Designing a minibinder against an Achromobacter SCP2 sterol-binding domain-containing protein

The surface that the binder covers on this Achromobacter SCP2 sterol-binding domain-containing protein is mostly helical, with a few adjoining loop residues. It mixes nonpolar side chains with polar and positively charged ones. Every structure and binding effect described here is computed, and none has been measured.

Target sequence: MQDDTILGTGLRALAQRWERNGYQLMSRRLEGALGREFRFECAGEPAMSVKLTASTAEISPADPAQPAYATIAMGAADWKQVFSGKWSVMTVVLGGRSNFPKHERRYIMQLSMLMQALLLLEA

Starting binder, 87 residues: MSRRRRRVRRLRRKIAVIVDIVFRVPESSPEGRAMRQVRLDALVDVDLEDPDELEAALRNLVSDIGVLMARRGRRARREFLRRVRAA

The two are predicted to dock like this:
């Protein structure tokens, strides 16, 4: 049971906001990422997979044998700040605790903007 | 920590402040759309470990986002510049 993890709790809350109101916030640059796996990693927790469609956000445990479209990794304290809306994912990346390939950066930045927009919506 | 790493960290912090400011401008506004679509995408190709690339990116962001903030009002531009300097 992964229901009480920081990633599980935070991603389910964002998925609910996506499914309720978030489609109208979809960036044109993120449209090419529909159906692809975004992987979320938090130290001390199992990694999670998120796949976006136009109307849903599917959350499941990540399969380490499969490549992800993009991976966002940070520690638990940073994730708590991100899910509370205090910091964007890009703020944590720029703080120097994460490296990711340049080809993933575009999608991570766009996902960061989407996540921040969802966190600012009323539930 | 080396002088180079201190410079990289300082430049990244200032850029992070700009990113946070832009994300709080409404995306429905013309300025908010322009800030996101044109200016933040420029960070995709920056080497985050290269202080010269970071400094160039910071200068471009301050100039370009500053122009867009001025369209929202002189006070908005002034506050933007104050926050970036203070970071």
């Amino acid at each position: 049971m992964q229901d009480d993890t920081i990633l599980g709790t935070g991603l389910r809350a964002l998925a609910q906001r996506w499914e309720r109101n978030g489609y109208q916030l979809m960036s044109r640059r993120l449209e090419g990422a529909l159906g692809r796996e975004f992987r979320f990693e938090c130290a001390g927790e199992p990694a999670m997979s998120v796949k976006l469609t136009a109307s849903t956000a599917e959350i499941s445990p990540a399969d380490p044998a499969q490549p992800a479209y993009a991976t966002i990794a940070m520690g638990a304290a940073d994730w708590k700040q991100v899910f509370s809306g205090k910091w964007s994912v890009m703020t944590v990346v720029l703080g120097g605790r994460s490296n990711f390939p340049k080809h993933e950066r575009r999608y991570i930045m766009q996902l960061s903007m989407l996540m921040q927009a969802l966190l600012l919506l009323e539930a | 920590m080396s002088r180079r790493r201190r410079r990289v960290r300082r430049l990244r912090r200032k850029i992070a402040v700009i990113v946070d400011i832009v994300f709080r401008v409404p995306e429905s506004s013309p300025e908010g759309r322009a800030m996101r679509q044109v200016r933040l995408d420029a960070l995709v190709d920056v080497d985050l470990e290269d202080p010269d690339e970071l400094e160039a990116a910071l200068r471009n962001l301050v100039s370009d986002i500053g122009v867009l903030m001025a369209r929202r009002g002189r006070r908005a531009r002034r506050e933007f510049l104050r926050r970036v300097r203070a970071a």

The starting binder has no reliably predicted placement on the target. Each variant is made from the best design so far, called the current lead, and is compared with it. Edits always refer to the binder.

Variant 1. D45M/L48P is predicted to diminish binding. Both edits lie in a binder loop, where methionine removes a negative charge and proline restricts the backbone. Neither design settles into a dependable pose, so contacts cannot explain the loss. The starting binder remains the current lead.

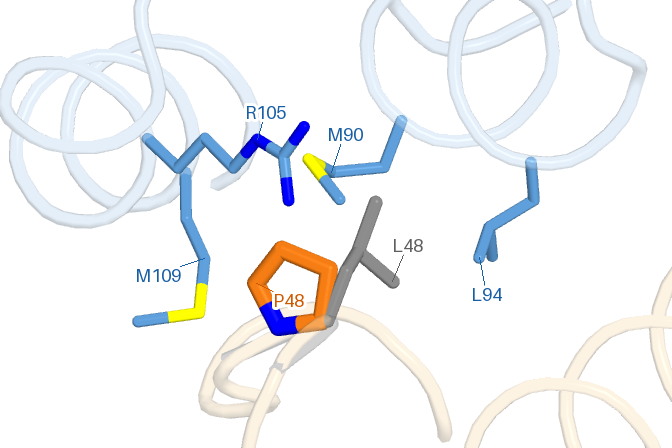
L48P near target M90, L94, R105 and M109, with the old binder laid onto the new pose, the old side chain gray, the new one orange and target residues blue. Here and below, any dashes link polar atoms that lie close in one sampled model; the text goes by what most predictions agree on, which may be fewer bonds.

Variant 2. R12Q/D20E is also predicted to diminish binding. These edits in the binder's first helix remove a positive charge and lengthen an acidic side chain. The placement stays uncertain, leaving no structural explanation, and both edits are dropped.

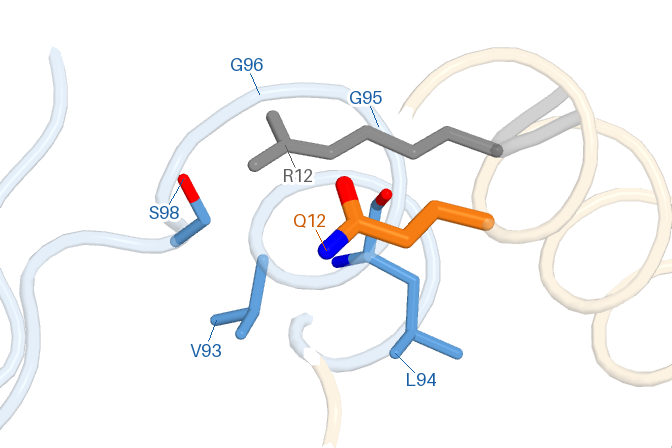
R12Q beside target V93, L94, G95, G96 and S98.

Variant 3. R39Y, in the second helix, is predicted to boost binding greatly. The binder now takes a definite pose, with Y39 against target M90, M109 and M113. Flexible, nonpolar methionines fit well around an aromatic ring, which probably suits this patch much better than a charged arginine. This variant becomes the current lead.

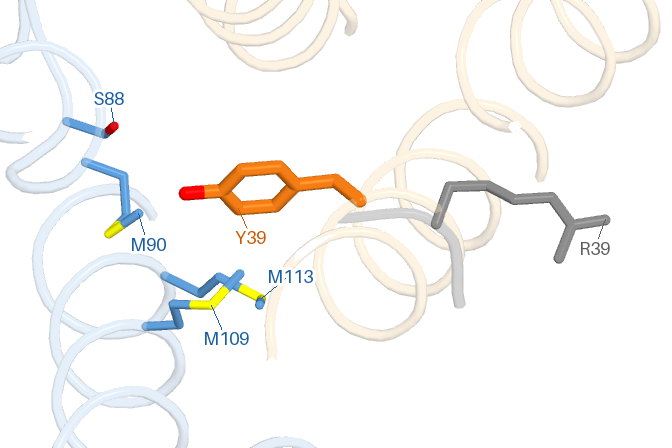
R39Y among target S88, M90, M109 and M113, with the old binder laid onto the new pose.

Variant 4. A16R leaves predicted binding essentially unchanged. In the first helix, A16 touches target L94, and arginine keeps that contact while also reaching target T91. The position seems to have room for a long side chain without rewarding it. The current lead keeps alanine.

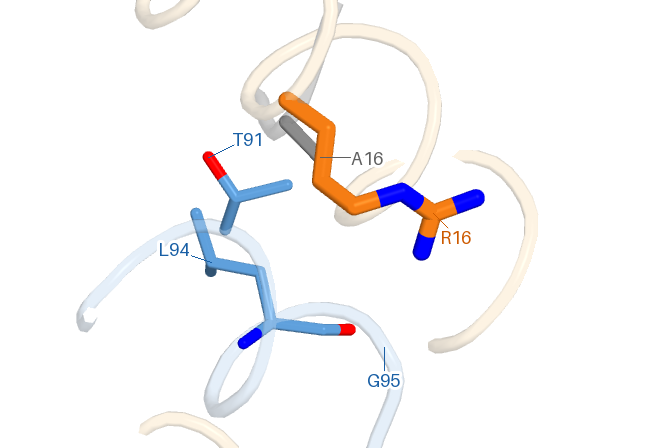
A16R next to target T91, L94 and G95.

Variant 5. A16M/L48W is predicted to diminish binding sharply. M16 adds target T91 to the L94 contact. Loop residue L48 lay against target R105, and tryptophan extends this to target M90, V93, L94 and F100. Binder R12 gains a hydrogen bond to the target L94 backbone, but binder I15, Y39 and L40 lose target L94, M90 and M113, respectively. The bulky ring may gain its contacts by displacing the helices, though the edits are not separated. Neither is kept.

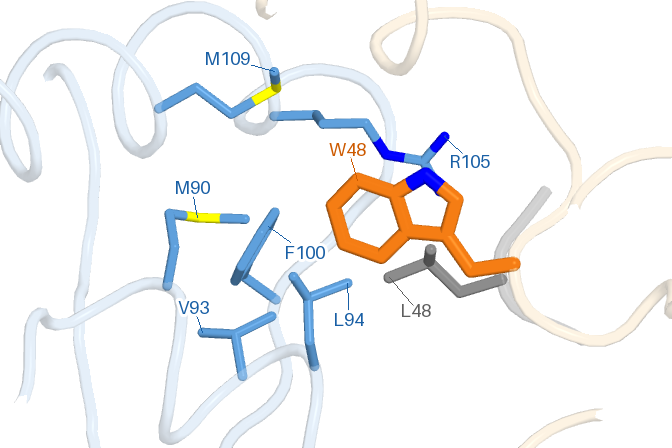
L48W with target M90, V93, L94, F100, R105 and M109.

Variant 6. For Y39L/L48Y, the prediction is much diminished binding. Of the three target methionines that Y39 touched, leucine retains only M113. Y48 adds target L94 to R105, and binder F23 gains target S112, but the backbone hydrogen bonds from binder L43 to target R105 and from binder D45 to target K102 disappear. Poorer coverage of the methionines and a disturbed loop could both contribute, and the current lead stands.

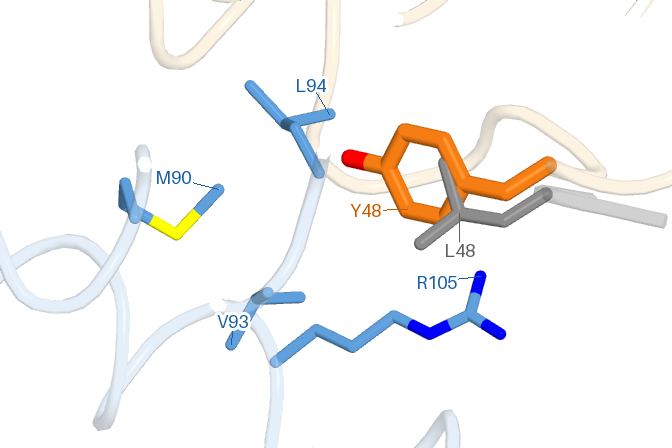
L48Y near target M90, V93, L94 and R105.

Variant 7. R12Q/V19L is predicted to diminish binding severely. In the current lead's first helix, R12 rests on target L94, while V19 only grazes target S88, T91 and L94. The variant has no dependable pose, so the contacts cannot tell us whether the shorter, neutral glutamine or the larger leucine matters more. Both are discarded.

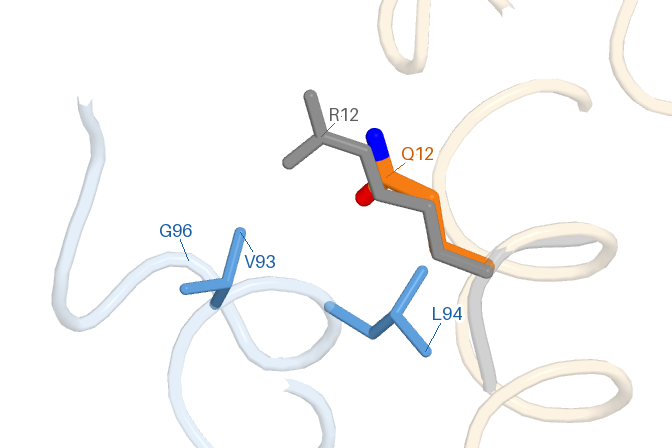
R12Q near target V93, L94 and G96, with the variant laid onto the earlier design's pose.

Variant 8. F23H/V44R is predicted to boost binding. In the first helix, histidine keeps phenylalanine's contacts with target S88, M113 and Q116 and adds a hydrogen bond to target S112. A polar ring plausibly suits this partly polar site. In the loop, R44 still touches target R106 but lacks valine's backbone hydrogen bond to target R105. Binder V19 now rests on target L94, and binder Y39 trades target M90 for a hydrogen bond to the target M109 backbone. The credit belongs to the pair, and both edits enter the current lead.

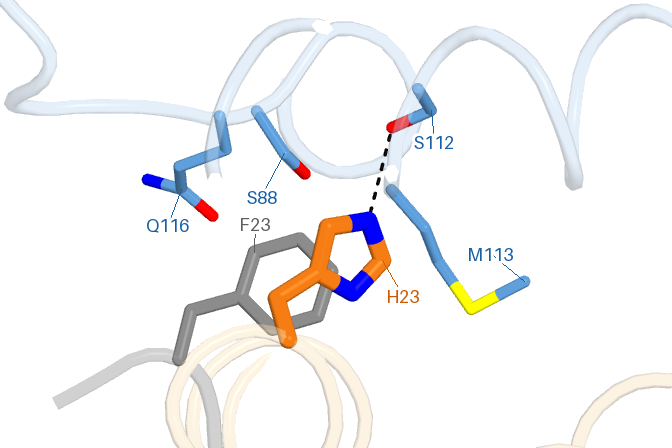
F23H among target S88, S112, M113 and Q116.

Variant 9. V19R/D20E is predicted to diminish binding heavily. V19 lay against target L94, whereas its neighbor D20 had no consistent target contact, and the variant loses its defined placement. A long, charged side chain at a nonpolar contact is the likelier problem, although D20E is never tested alone. Neither edit is kept.

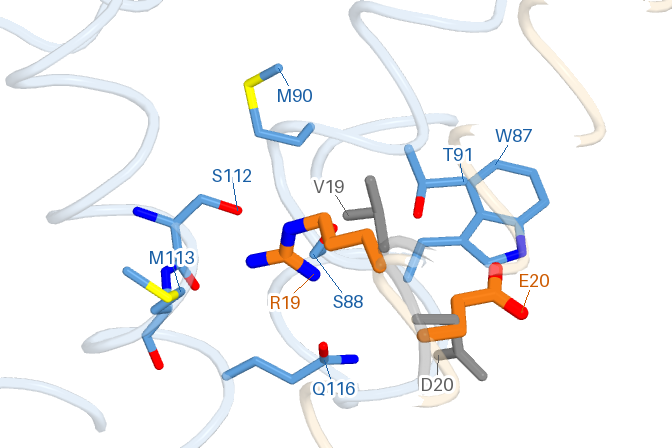
V19R/D20E near target W87, S88, M90, T91, S112, M113 and Q116, with the variant laid onto the earlier design's pose.

Variant 10. I15W, in the first helix, is predicted to diminish binding by a wide margin. Isoleucine sat against target L94, which tryptophan hardly reaches. Binder R12 swaps its packing on L94 for hydrogen bonds to the backbone of target V93 and L94, and binder R9 comes close to target R97, a like charge. Binder H23 and Y39 lose their hydrogen bonds to the target. The large ring appears to shift the whole interface, so isoleucine stays.

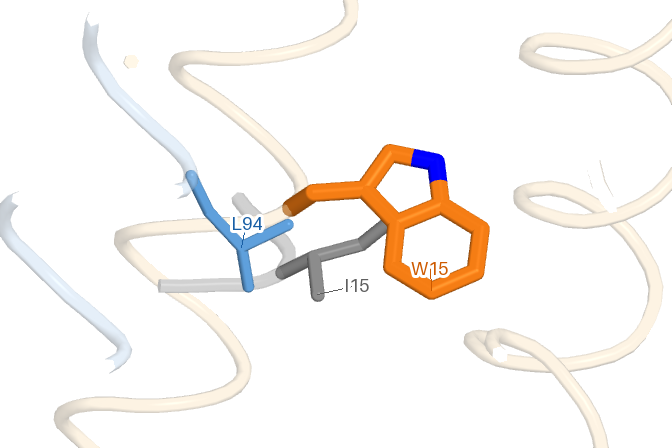
I15W beside target L94.

Variant 11. Y39W/R44Q brings a large predicted drop in binding. W39 touches target M90 as well as M109 and M113, but lacks tyrosine's hydrogen bond to the M109 backbone. Q44 hydrogen-bonds to target R106, where arginine simply packed. Meanwhile, binder V19 leaves target L94, and binder H23 loses its bond to target S112. The local gains seem to cost the first helix its fit, and the pair is rejected.

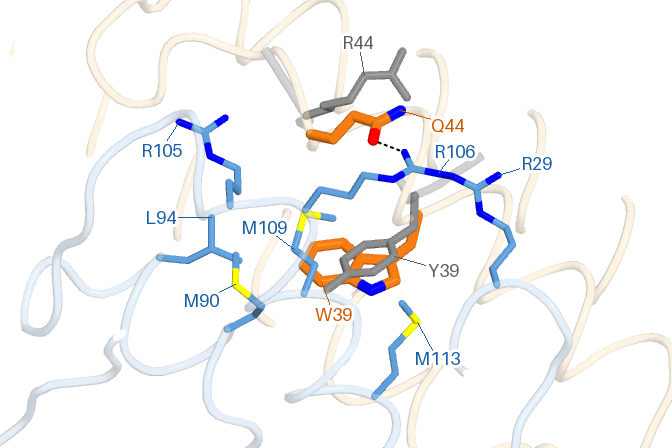
Y39W/R44Q with target R29, M90, L94, R105, R106, M109 and M113.

Variant 12. R24E/L48K is predicted to diminish binding greatly. R24, in the first helix, hydrogen-bonded to the backbone of target K86 and touched target L120, while L48 lay against target R105. No reliable pose remains. Glutamate cannot donate a hydrogen bond as arginine does, and lysine would put a positive charge beside R105, so either could be responsible. The current lead is unchanged.

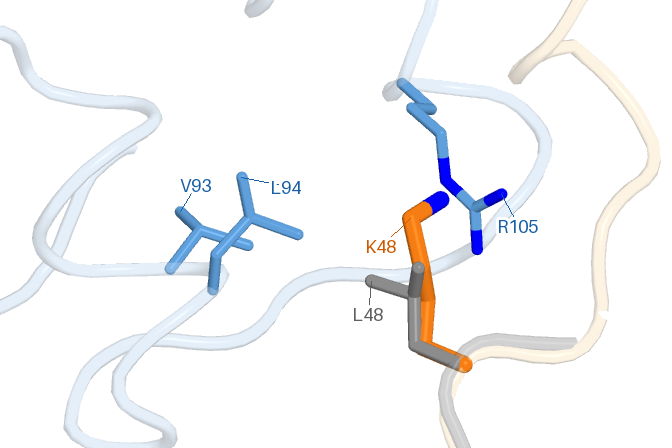
L48K near target V93, L94 and R105, with the variant laid onto the earlier design's pose.

Variant 13. With R44Y/L48R, predicted binding is again much diminished. The loop's contacts, R44 with target R106 and L48 with target R105, give way to an uncertain placement. Charge repulsion at position 48 is plausible, but uncharged replacements there also accompanied losses, always alongside another edit. Leucine's particular shape may matter too. Both edits are dropped.

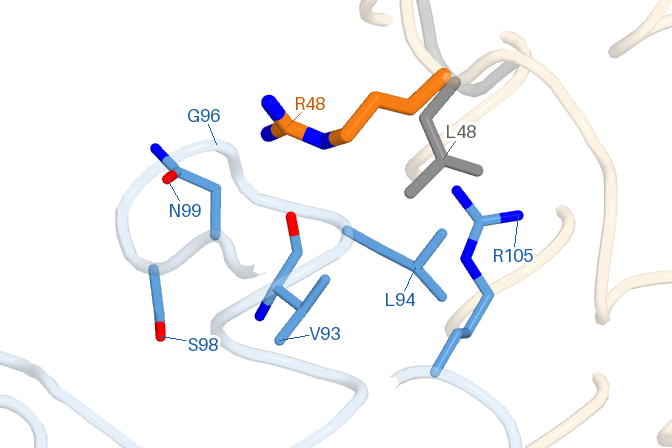
L48R near target V93, L94, G96, S98, N99 and R105, with the variant laid onto the earlier design's pose.

Variant 14. V19L/R24Y is predicted to diminish binding steeply. The edits replace the binder's contacts with target L94 and with target K86 and L120, and the pose becomes undefined. Every variant that enlarges V19 has lost its placement, suggesting tight space there, though each carries a second edit. The current lead stands.

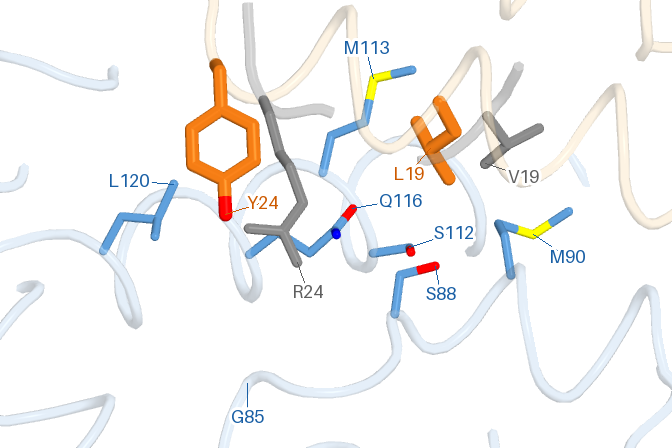
V19L/R24Y with target G85, S88, M90, S112, M113, Q116 and L120.

Variant 15. L43M, in the second helix, is predicted to diminish binding strongly. Like leucine, methionine touches target M109 and makes a backbone hydrogen bond to target R105. The losses lie elsewhere: binder V19 leaves target L94, and binder H23 loses both target S88 and its bond to target S112. Branched leucine may help position the two helices in a way that flexible methionine cannot. Leucine stays.

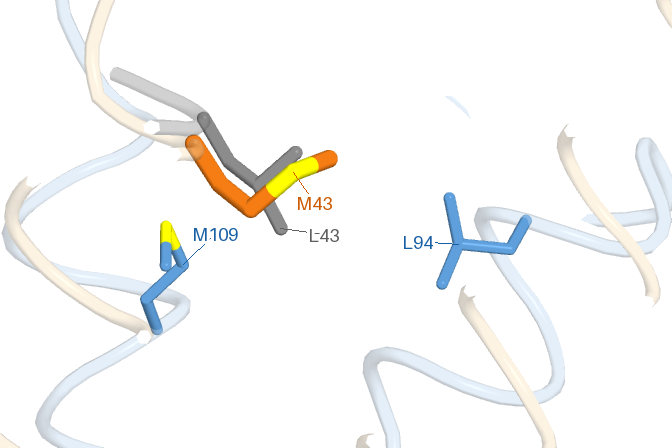
L43M beside target L94 and M109.

Variant 16. R12K makes no appreciable difference to predicted binding. Lysine rests on target L94 just as arginine did, probably because both have a long hydrocarbon stem beneath the positive charge. The current lead retains arginine.

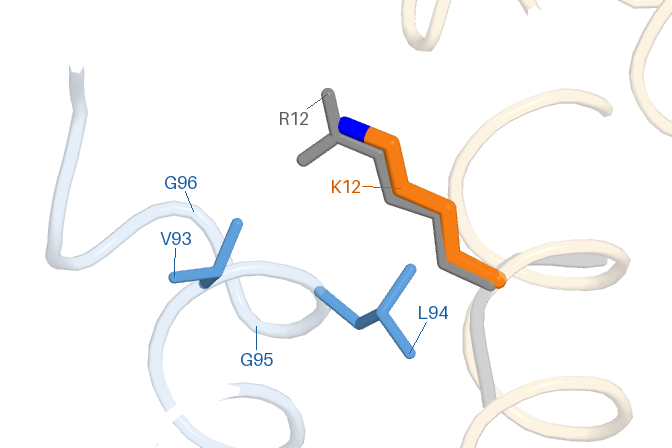
R12K next to target V93, L94, G95 and G96.

Variant 17. R24Y/Y39Q is predicted to diminish binding. Y24 keeps the hydrogen bond to the target K86 backbone but packs against K86 instead of target L120. Q39 loses tyrosine's hydrogen bond and only brushes target M109 and M113. Binder H23 shifts from target S112 and M113 toward G85 and W87, binder V19 leaves target L94, and binder L40 gains target R106. Uncovering the methionines probably contributes, and neither edit is kept. Since R24Y retains a pose here, V19L looks the likelier disruptor in variant 14.

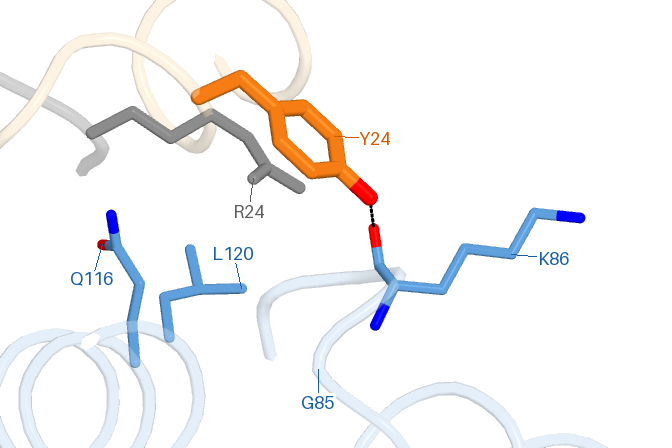
R24Y near target G85, K86, Q116 and L120.

Variant 18. R36G/L40F, both in the second helix, is predicted to boost binding. R36 lay against target M113, whereas glycine makes only a glancing contact with target R29. F40 keeps leucine's contacts with target M109 and Q110 and exchanges M113 for R29. Binder V22 and E27 now cover target M113, and binder H23 packs against target S112. Removing arginine may make room and ease repulsion near R29, while an aromatic ring can pair favorably with that target arginine. The two effects cannot be separated, and both edits join the current lead.

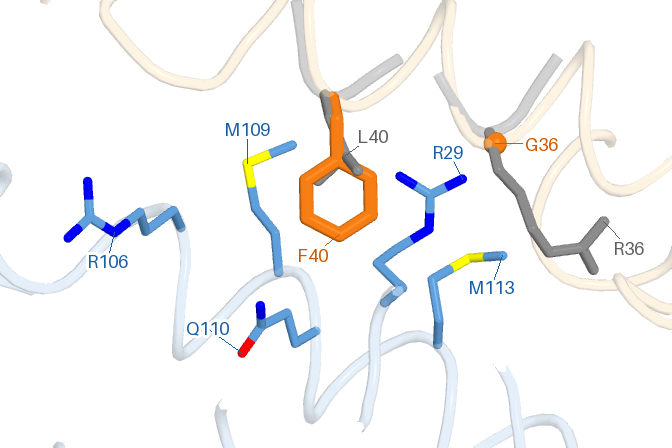
R36G/L40F with target R29, R106, M109, Q110 and M113.

Variant 19. V46I leaves predicted binding about where it was. This loop residue hydrogen-bonds to target R105 through its backbone either way, which may be why an extra methyl group matters little. Binder R44 gains a backbone hydrogen bond to target R105 without evident benefit, and valine is retained.

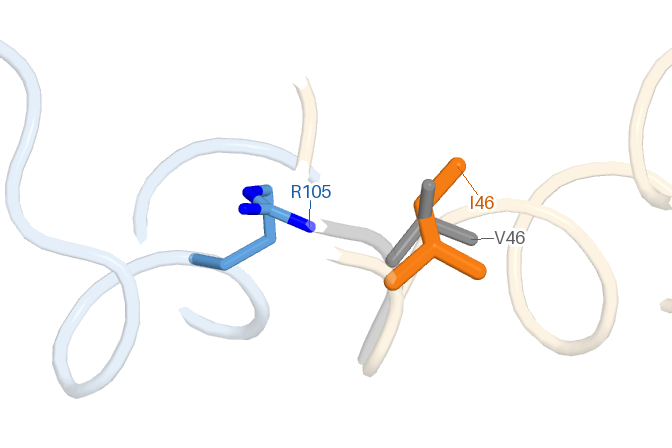
V46I beside target R105.

The best design overall is variant 18, which carries F23H/R36G/R39Y/L40F/V44R. It is predicted to bind far better than the starting binder, and its interface is modelled with confidence.

Final sequence: MSRRRRRVRRLRRKIAVIVDIVHRVPESSPEGRAMGQVYFDALRDVDLEDPDELEAALRNLVSDIGVLMARRGRRARREFLRRVRAA

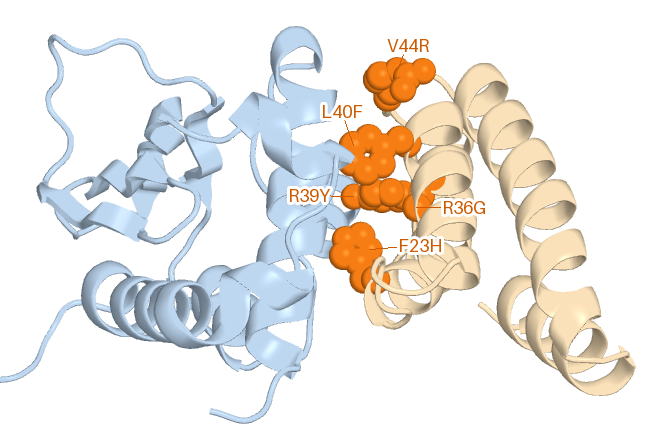
The whole final complex, with the target pale blue, the binder pale orange and the side chains that differ from the start as orange spheres.

What does this target want from a binder? Above all, the predictions favor tyrosine at binder position 39, covering target M90, M109 and M113 and hydrogen-bonding to the M109 backbone. Around it they favor leucine at 43 and the combination of G36 with aromatic F40. In the final model, binder F40 and E27 meet target R29, the glutamate through a salt bridge.

Along the first helix, the predictions favor modest, branched side chains at binder positions 15 and 19 against target L94, with arginine or lysine at 12. Binder H23, introduced together with R44, supplies a polar ring that hydrogen-bonds to target S112, and binder R24 reaches the target K86 backbone and L120. The binder's loop holds target K102 and R105 largely through backbone hydrogen bonds from positions 43 to 46, with leucine favored at 48. Binder positions 16 and 46 tolerate some change.

The predictions argue against tryptophan at 15 and methionine at 43 and, less directly because those edits came in pairs, against enlarging V19 or replacing Y39 or L48. Extra contacts at one position offer little predicted benefit if the binder loses its fit against target L94 and S112.